The target is the Syntaxin 6/10/61 N-terminal domain-containing protein of Ciona intestinalis.

Target sequence: MSVEDPFFVVKSEVEKSINNCRELHSRWRDMLNETKSMKRGDYDKVSNDLRNGLRSIEWDLEDLDETIGIVECNPAKFRIDGSELSARRDFISATRNRIVEMKNELNDPQAKAKADKLLRNNLLQNGLNHKKDKDRYSRLHIANENENNAFIDDH

Starting nanobody, numbered sequentially along its chain: QVQLVESGGGSVQAGGSLRLSCAASGNTSSLGIMGWFRQAPGKEREGVAALRTGNGRTYYADSVKGRFTVSLDNAKNTVYLQMNSLKPEDTALYYCAAQYWSFRLLWKNKDYYNYWGQGTQVTVSA

In silico complex, binder last:
């Protein structure tokens, strides 16, 4: 045959994409767990690259899944036995599960809250030179507030 | 069993626009991706843009993103390539092509394309 079986070529590329997403996911976790502040540009790049990578793999899995039906309808033409077909289904399923796990972590409200806090910490550091005035408020004050009420009474 | 006929090529100055058409006939319902390749003199044929027929997803080479748009008119079985902001580097023989497979990762791999048109020349002068 002059053209390679497309499943294995696509599977190989999906495996590379998964490994890249694992690296981005690890970096994303490190930013949330091992830093006291972070720049929005750095965080947005890692999280967006990870989200985009996961979406691309989802599309590739849809493409792979469509080939399962084609092969089942024409087994003699493609010369794929039941053992190989089962292995293809297993790869698709396992890869979907790995993607879902990473997506769930990215979408976790506690992870979002932690990211927001770290981004706020970076903004506060950038604003330190505006605090020369000894403001007697100390650590409780919120810009202009607000949006909302400051919690003045808690201390 | 599928025939592809391109039209719309021609000469234009840099910055101009052209729209290529590719009329498909025959057993077109089996096609998973339809797209465009180009070949400049002395270079290999390269993927430009493609469309996944089942859901309308589009793919573009980095060199043409934002300038070229691929689309499909199902009623006419015709795929189009709208080329805006043309550059002299876009000068090439443009081929319509189609394949049975629907893989995003194979959209620019010419070896998986089953059907090819004869090409239409696009010339962009400085």
């Amino acid at each position: 045959m002059s053209v390679e079986d497309p499943f294995f070529v696509v599977k190989s590329e999906v495996e590379k994409s998964i490994n890249n997403c694992r690296e981005l996911h690890s970096r994303w976790r490190d930013m949330l767990n091992e830093t006291k502040s972070m720049k929005r540009g750095d965080y947005d790049k890692v999280s967006n690259d990870l989200r985009n990578g996961l979406r691309s793999i989802e599309w590739d899995l849809e493409d792979l899944d469509e080939t399962i039906g084609i092969v089942e309808c024409n087994p003699a033409k493609f010369r794929i036995d039941g053992s190989e077909l089962s292995a293809r289904r297993d790869f698709i399923s396992a890869t979907r599960n790995r993607i879902v796990e990473m997506k769930n972590e990215l979408n976790d409200p506690q992870a979002k809250a932690k990211a927001d806090k770290l981004l706020r910490n970076n903004l506060l550091q950038n604003g330190l030179n505006h605090k020369k005035d000894k403001d007697r408020y100390s650590r409780l004050h919120i810009a202009n507030e607000n949006e909302n009420n400051a919690f003045i009474d808690d201390h | 069993q599928v025939q592809l006929v391109e039209s719309g090529g021609g000469s234009v100055q840099a910055g101009g626009s052209l729209r290529l058409s590719c009329a498909a006939s025959g057993n077109t319902s089996s096609l998973g991706i339809m797209g465009w390749f180009r070949q400049a003199p002395g270079k290999e044929r390269e993927g430009v843009a493609a469309l996944r027929t089942g859901n309308g997803r589009t793919y573009y080479a980095d060199s043409v993103k934002g300038r070229f748009t691929v689309s499909l008119d199902n009623a006419k079985n015709t795929v189009y390539l709208q080329m805006n902001s043309l550059k002299p580097e876009d000068t090439a023989l443009y081929y319509c092509a189609a394949q049975y497979w629907s893989f995003r990762l194979l959209w620019k791999n010419k070896d998986y394309y089953n059907y090819w048109g004869q090409g239409t020349q696009v010339t962009v002068s400085a």

All structures and effects here are computed rather than measured, with each outcome drawn from a comparison of predicted complexes.

What does L105Q do in CDR3 of the starting nanobody, which serves as the template?

Result: Predicted binding is essentially unchanged. Leu105 lies against the target's Glu13 and Asp60. Glutamine keeps these contacts, reaches Val10 and hydrogen-bonds to Asp60. A polar side chain seems acceptable beside these acids but brings no clear benefit, so the template keeps leucine.

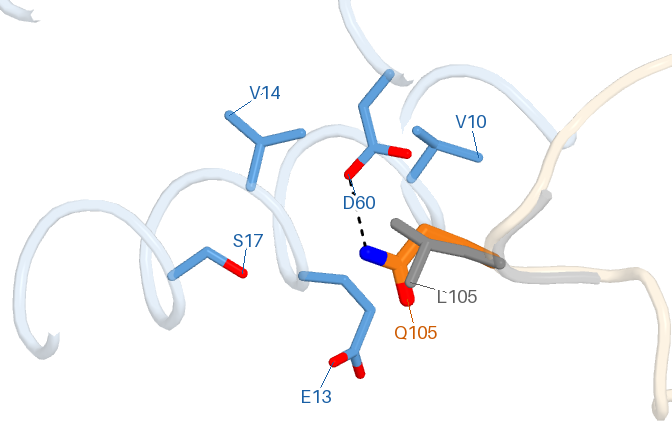
L105Q near the target's Val10, Glu13 and Asp60, with the old side chain gray, the new one orange and target residues blue. The close-ups each come from a single predicted structure, whose polar contacts are dashed; the discussion ignores those that don't recur across predictions.

How does L105Y+Y112L, a pair of CDR3 replacements, fare?

Result: The pair is predicted to destabilize the complex. Tyr105 retains leucine's contacts and hydrogen-bonds to the target's Asp60. Tyr112 lay against the target's Val3 and Pro6 and hydrogen-bonded to the backbone of Glu4, whereas leucine only rests on Glu4 and Pro6. The binder's Ser102 gains a hydrogen bond to Asp63, but its Arg57 loses a salt bridge to Glu62 and its Arg104 a backbone hydrogen bond to Asp63. Neither replacement can be blamed alone.

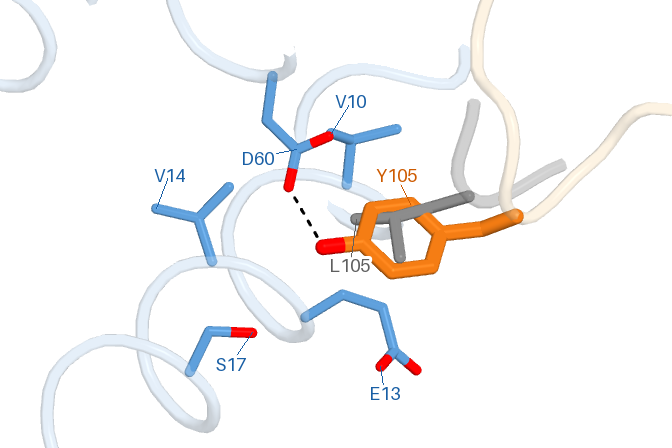
L105Y beside the target's Val10, Glu13 and Asp60.

What follows from R57F+W101M, in CDR2 and CDR3 respectively?

Result: Predicted binding stays about level, and the template stands. Phenylalanine preserves Arg57's contact with the target's Trp59 but cannot form its salt bridge to Glu62. Trp101 covered the target's Pro6, Thr67 and Phe78, while methionine merely grazes Thr67. The binder's Arg104 now also leans on Trp59, though the contacts do not fully explain why the losses cost so little.

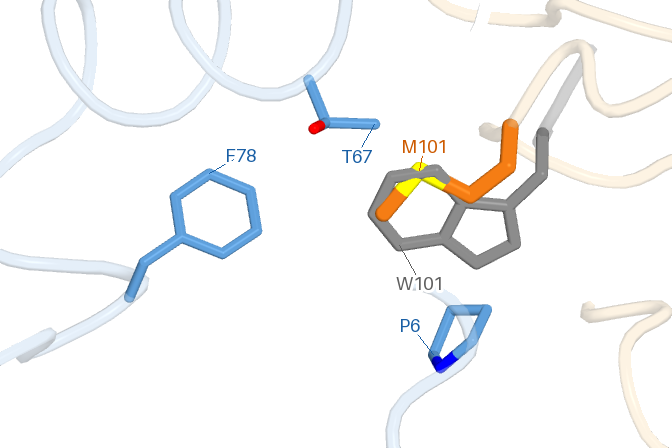
W101M with the target's Pro6, Thr67 and Phe78.

What happens when R52I in CDR2 is combined with F103T in CDR3?

Result: Predicted binding is reduced. Arg52 formed salt bridges with the target's Asp63 and Glu66, which uncharged isoleucine hardly reaches. Phe103 sat among the target's helical residues Pro6, Val10, Asp63, Leu64 and Thr67, and the small threonine retains only Val10. Lost charge pairing, lost packing or both could account for the decline.

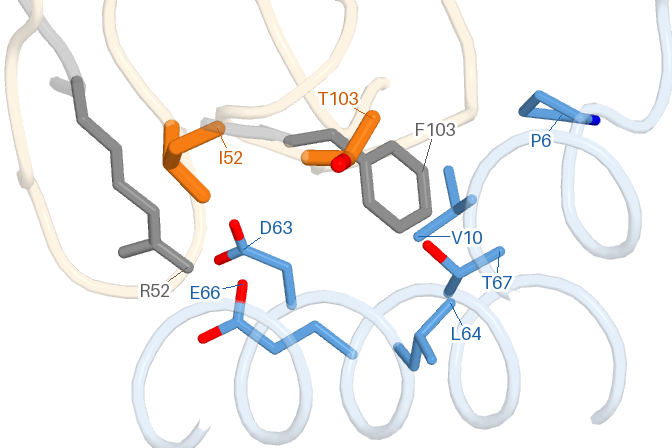
R52I+F103T among the target's Val10, Asp63, Glu66 and Thr67.

How does the complex respond to F103M alone?

Result: There is little change in predicted binding, so phenylalanine stays. Methionine loses the target's Leu64 but still meets Pro6, Val10, Asp63 and Thr67. This largely nonpolar site apparently accepts a flexible hydrophobic chain as readily as a ring.

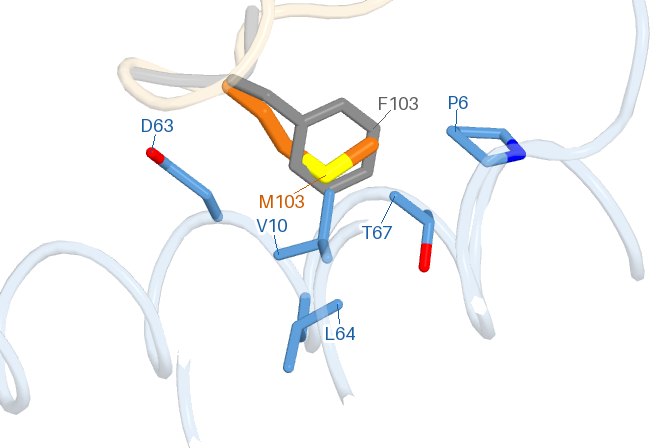
F103M with the target's Pro6, Val10, Asp63, Leu64 and Thr67.

What is the effect of F103W+L105F in CDR3?

Result: This variant is predicted to destabilize the complex. Trp103 keeps the target's Val10 and Asp63 but leaves Pro6, Leu64 and Thr67 for Glu13 and Asp60, hydrogen-bonding to the latter. Phe105 holds Glu13 but loses Asp60. The binder's Arg104 gains a hydrogen bond to Ser56, while its Arg57 parts from Glu62 and its Leu106 from Val10. The larger rings may crowd the loop, although their effects cannot be separated.

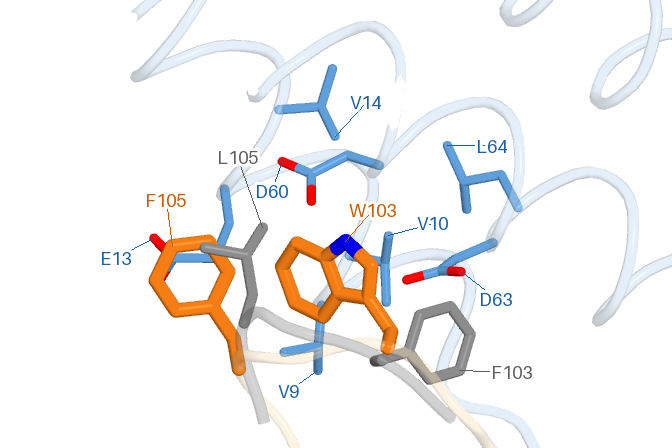
F103W+L105F near the target's Val10, Glu13, Asp60 and Asp63.

What does L105A do at the same CDR3 position?

Result: Predicted binding falls. Alanine touches the target's Val10 and Glu13 but no longer Asp60, and the binder's Trp101 loses Thr67. Since glutamine was tolerated, length may matter more here than a purely hydrophobic character.

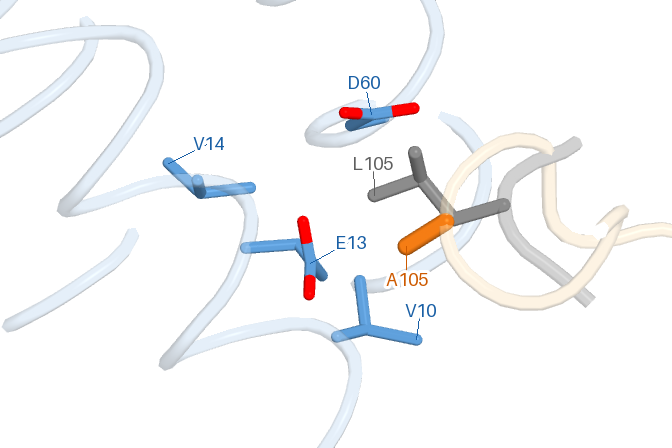
L105A beside the target's Val10, Glu13 and Asp60.

How does L106Y, one residue further along CDR3, affect the complex?

Result: Tyrosine is predicted to destabilize it. Leu106 rests on the target's Pro6 and Val10, while the ring shifts to Val9 and Val10. The binder's Leu105 also loses Asp60, although its Arg104 gains a hydrogen bond to Ser56. This small nonpolar patch may suit a compact side chain better.

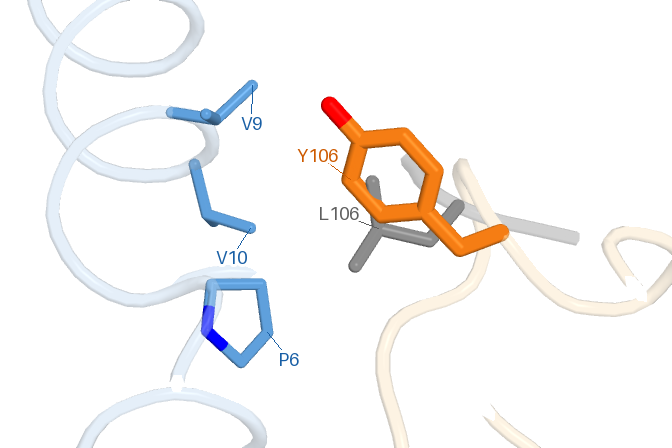
L106Y against the target's Pro6, Val9 and Val10.

What comes of R57L in CDR2?

Result: Predicted binding is reduced. Arginine lay on the target's Trp59 and paired with Glu62, whereas leucine finds no lasting partner. The binder's Arg52 also loses its salt bridge to Glu66, and its Arg104 the backbone hydrogen bond to Asp63. The long side chain may help seat neighbouring parts of the interface.

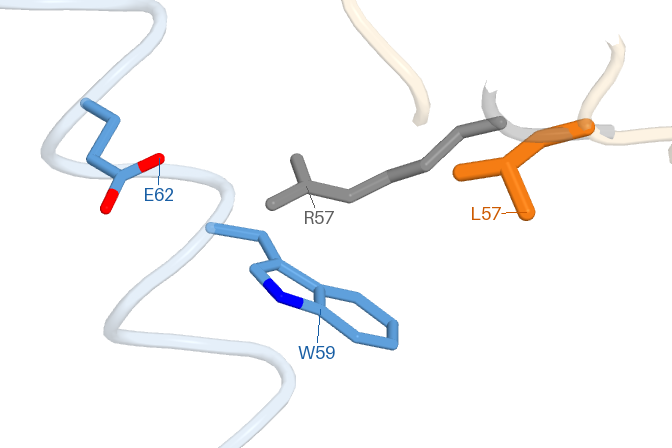
R57L near the target's Trp59 and Glu62.

How does R57A+L106V compare with the template?

Result: The combination lowers predicted binding. Ala57 gives up the target's Trp59 and Glu62, and Val106 keeps Pro6 but loses Val10. The binder's Tyr112 leaves Val3, while new hydrogen bonds link its Trp101 to the Glu4 backbone and its Arg104 to Ser56. Both shortened side chains lose contacts, so either could contribute.

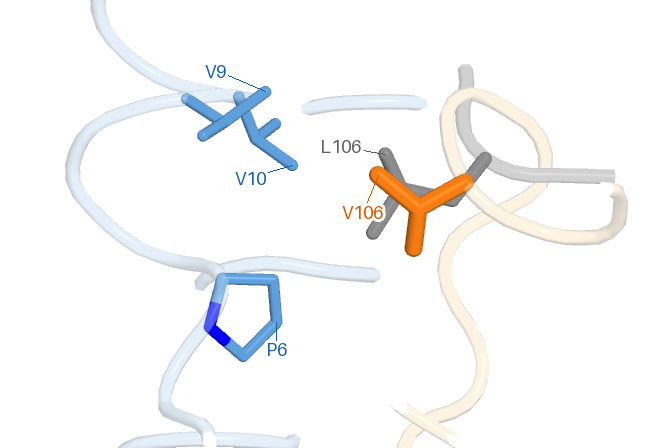
L106V with the target's Pro6, Val9 and Val10.

What does R57W bring to CDR2?

Result: It is predicted to destabilize the complex. Tryptophan maintains contact with the target's Trp59 but has no charge to pair with Glu62. Phenylalanine lost the same salt bridge without a net penalty, albeit alongside W101M, so charge may not be the whole explanation.

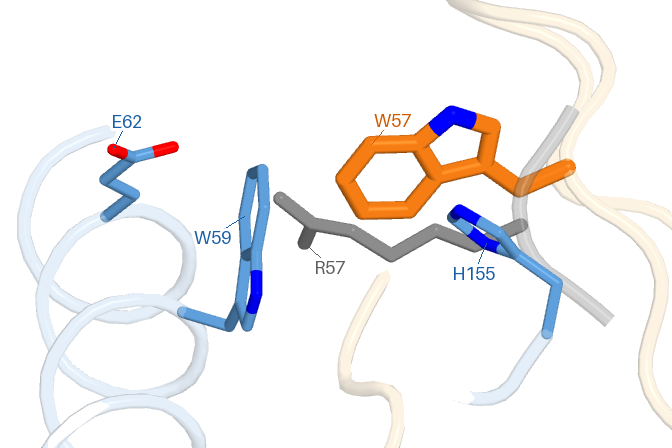
R57W beside the target's Trp59 and Glu62.

What is the outcome of L106F in CDR3?

Result: Predicted binding declines. Phenylalanine keeps the target's Pro6 and Val10 and adds Val9, so lost contacts cannot explain this. Together with the tyrosine variant, it suggests that an aromatic ring fits less well than leucine, even when it touches more of the target.

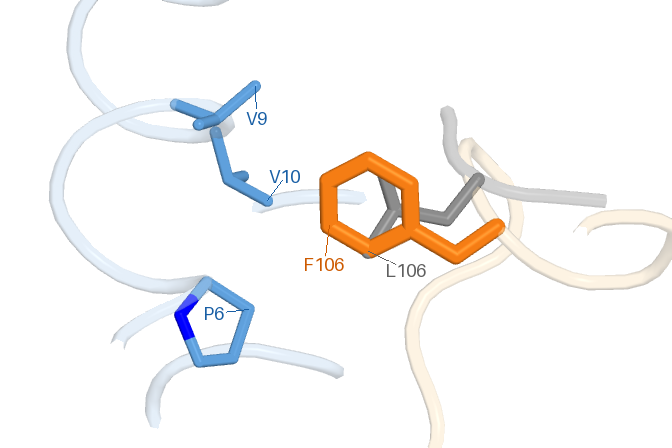
L106F against the target's Pro6, Val9 and Val10.

How does F103L fare in CDR3?

Result: Leucine is predicted to stabilize the complex, and this variant becomes the template. Like phenylalanine, it contacts the target's Pro6, Val10, Asp63, Leu64 and Thr67. Elsewhere, the binder's Arg104 gains a hydrogen bond to Ser56 and its Arg57 loses the Glu62 salt bridge. The contacts do not settle the cause, but a compact, branched side chain may fit this site more comfortably.

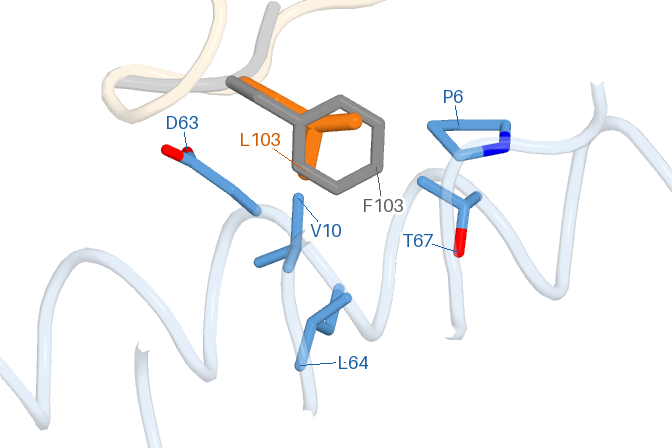
F103L among the target's Pro6, Val10, Asp63, Leu64 and Thr67.

What happens with N55G+K108S, in CDR2 and CDR3 respectively?

Result: Predicted binding is improved, and both replacements join the template. Neither position makes sustained contact with the target before or after. However, the binder's Arg57 gains a salt bridge to Asp63, its Leu105 reaches Val10, and its Tyr112 hydrogen-bonds to the Glu4 backbone, while its Arg104 releases Ser56. The benefit is probably indirect, perhaps through loop shape, and cannot be assigned to either replacement.

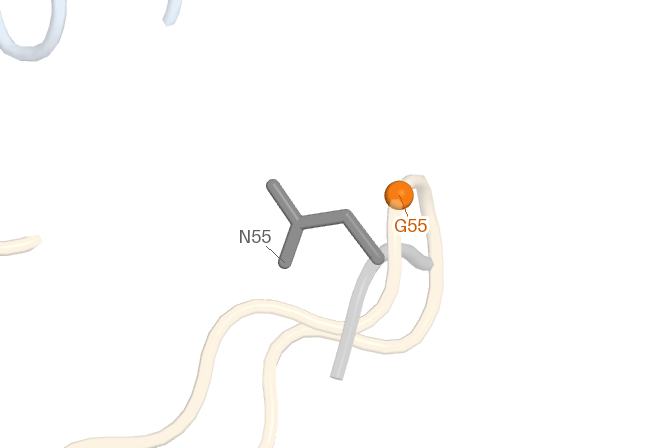
N55G, with no target residue near enough to be drawn.

What does R52K do in CDR2?

Result: Predicted binding is about the same, and the template retains arginine. Lysine forms the same salt bridges with the target's Asp63 and Glu66, suggesting that either long, positively charged side chain serves this acidic patch.

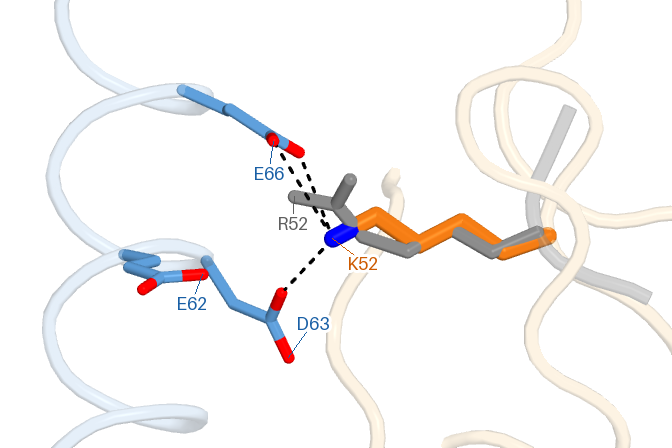
R52K facing the target's Glu62, Asp63 and Glu66.

How does S102P in CDR3 affect the complex?

Result: Proline is predicted to stabilize it and is carried into the template. Serine hydrogen-bonded to the target's Glu66, whereas proline nestles against Glu66 and Ile70. Its ring offers nonpolar surface and restricts the backbone, either of which might outweigh the lost hydrogen bond.

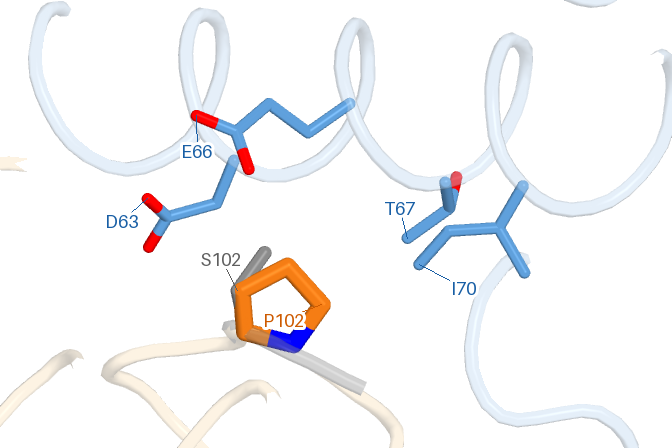
S102P near the target's Glu66, Thr67 and Ile70.

What follows from L31I+R52K, in CDR1 and CDR2 respectively?

Result: The pair leaves predicted binding roughly unchanged and is not kept. Neither leucine nor isoleucine at position 31 has a persistent target contact. Lys52 again preserves the salt bridges to the target's Asp63 and Glu66, although the binder's Arg57 loses its own to Asp63.

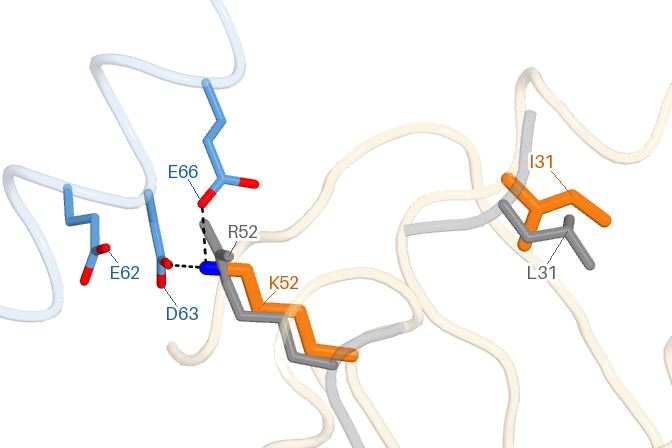
L31I+R52K, with the target's Glu62, Asp63 and Glu66.

The best design overall is N55G+S102P+F103L+K108S. Its predicted binding is greatly improved over the starting nanobody, and its interface is modelled with confidence.

Final sequence: QVQLVESGGGSVQAGGSLRLSCAASGNTSSLGIMGWFRQAPGKEREGVAALRTGGGRTYYADSVKGRFTVSLDNAKNTVYLQMNSLKPEDTALYYCAAQYWPLRLLWSNKDYYNYWGQGTQVTVSA

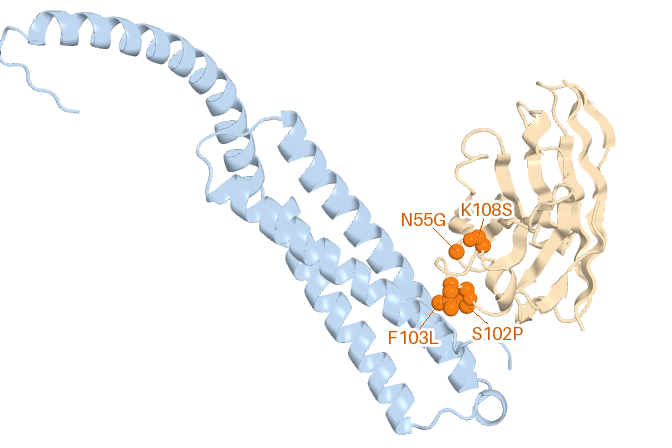
The whole final complex, with the target pale blue, the binder pale orange and side chains that differ from the start shown as orange spheres.

The predictions favor a binder that covers this target's nonpolar helical surface with moderately sized CDR3 side chains. Leu103 sits among the target's Pro6, Val10, Leu64 and Thr67, Leu106 on Pro6 and Val10, and Pro102 against Glu66 and Ile70. Position 105 does best with leucine or glutamine, both long enough to reach the target's Asp60. At the edges, the binder's Trp101 covers Pro6, Thr67, Ile70 and Phe78, and its Tyr112 meets Pro6 and the loop residues Val3 and Glu4, although neither position was tested alone.

The models also favor positive charges opposite the target's acids: arginine or lysine at 52 for Asp63 and Glu66, Arg57 for Asp63 and neighbouring Trp59, and the unvaried Arg104 for Asp60. Away from the contacts, Gly55 and Ser108 are favored as a pair.

The predictions argue against aromatic rings at 106, alanine at 105, and leucine or tryptophan at 57. Threonine or tryptophan at 103 and rings at 105 are also suspect, though they appeared only in combinations. An added contact or hydrogen bond does not by itself mean stronger predicted binding.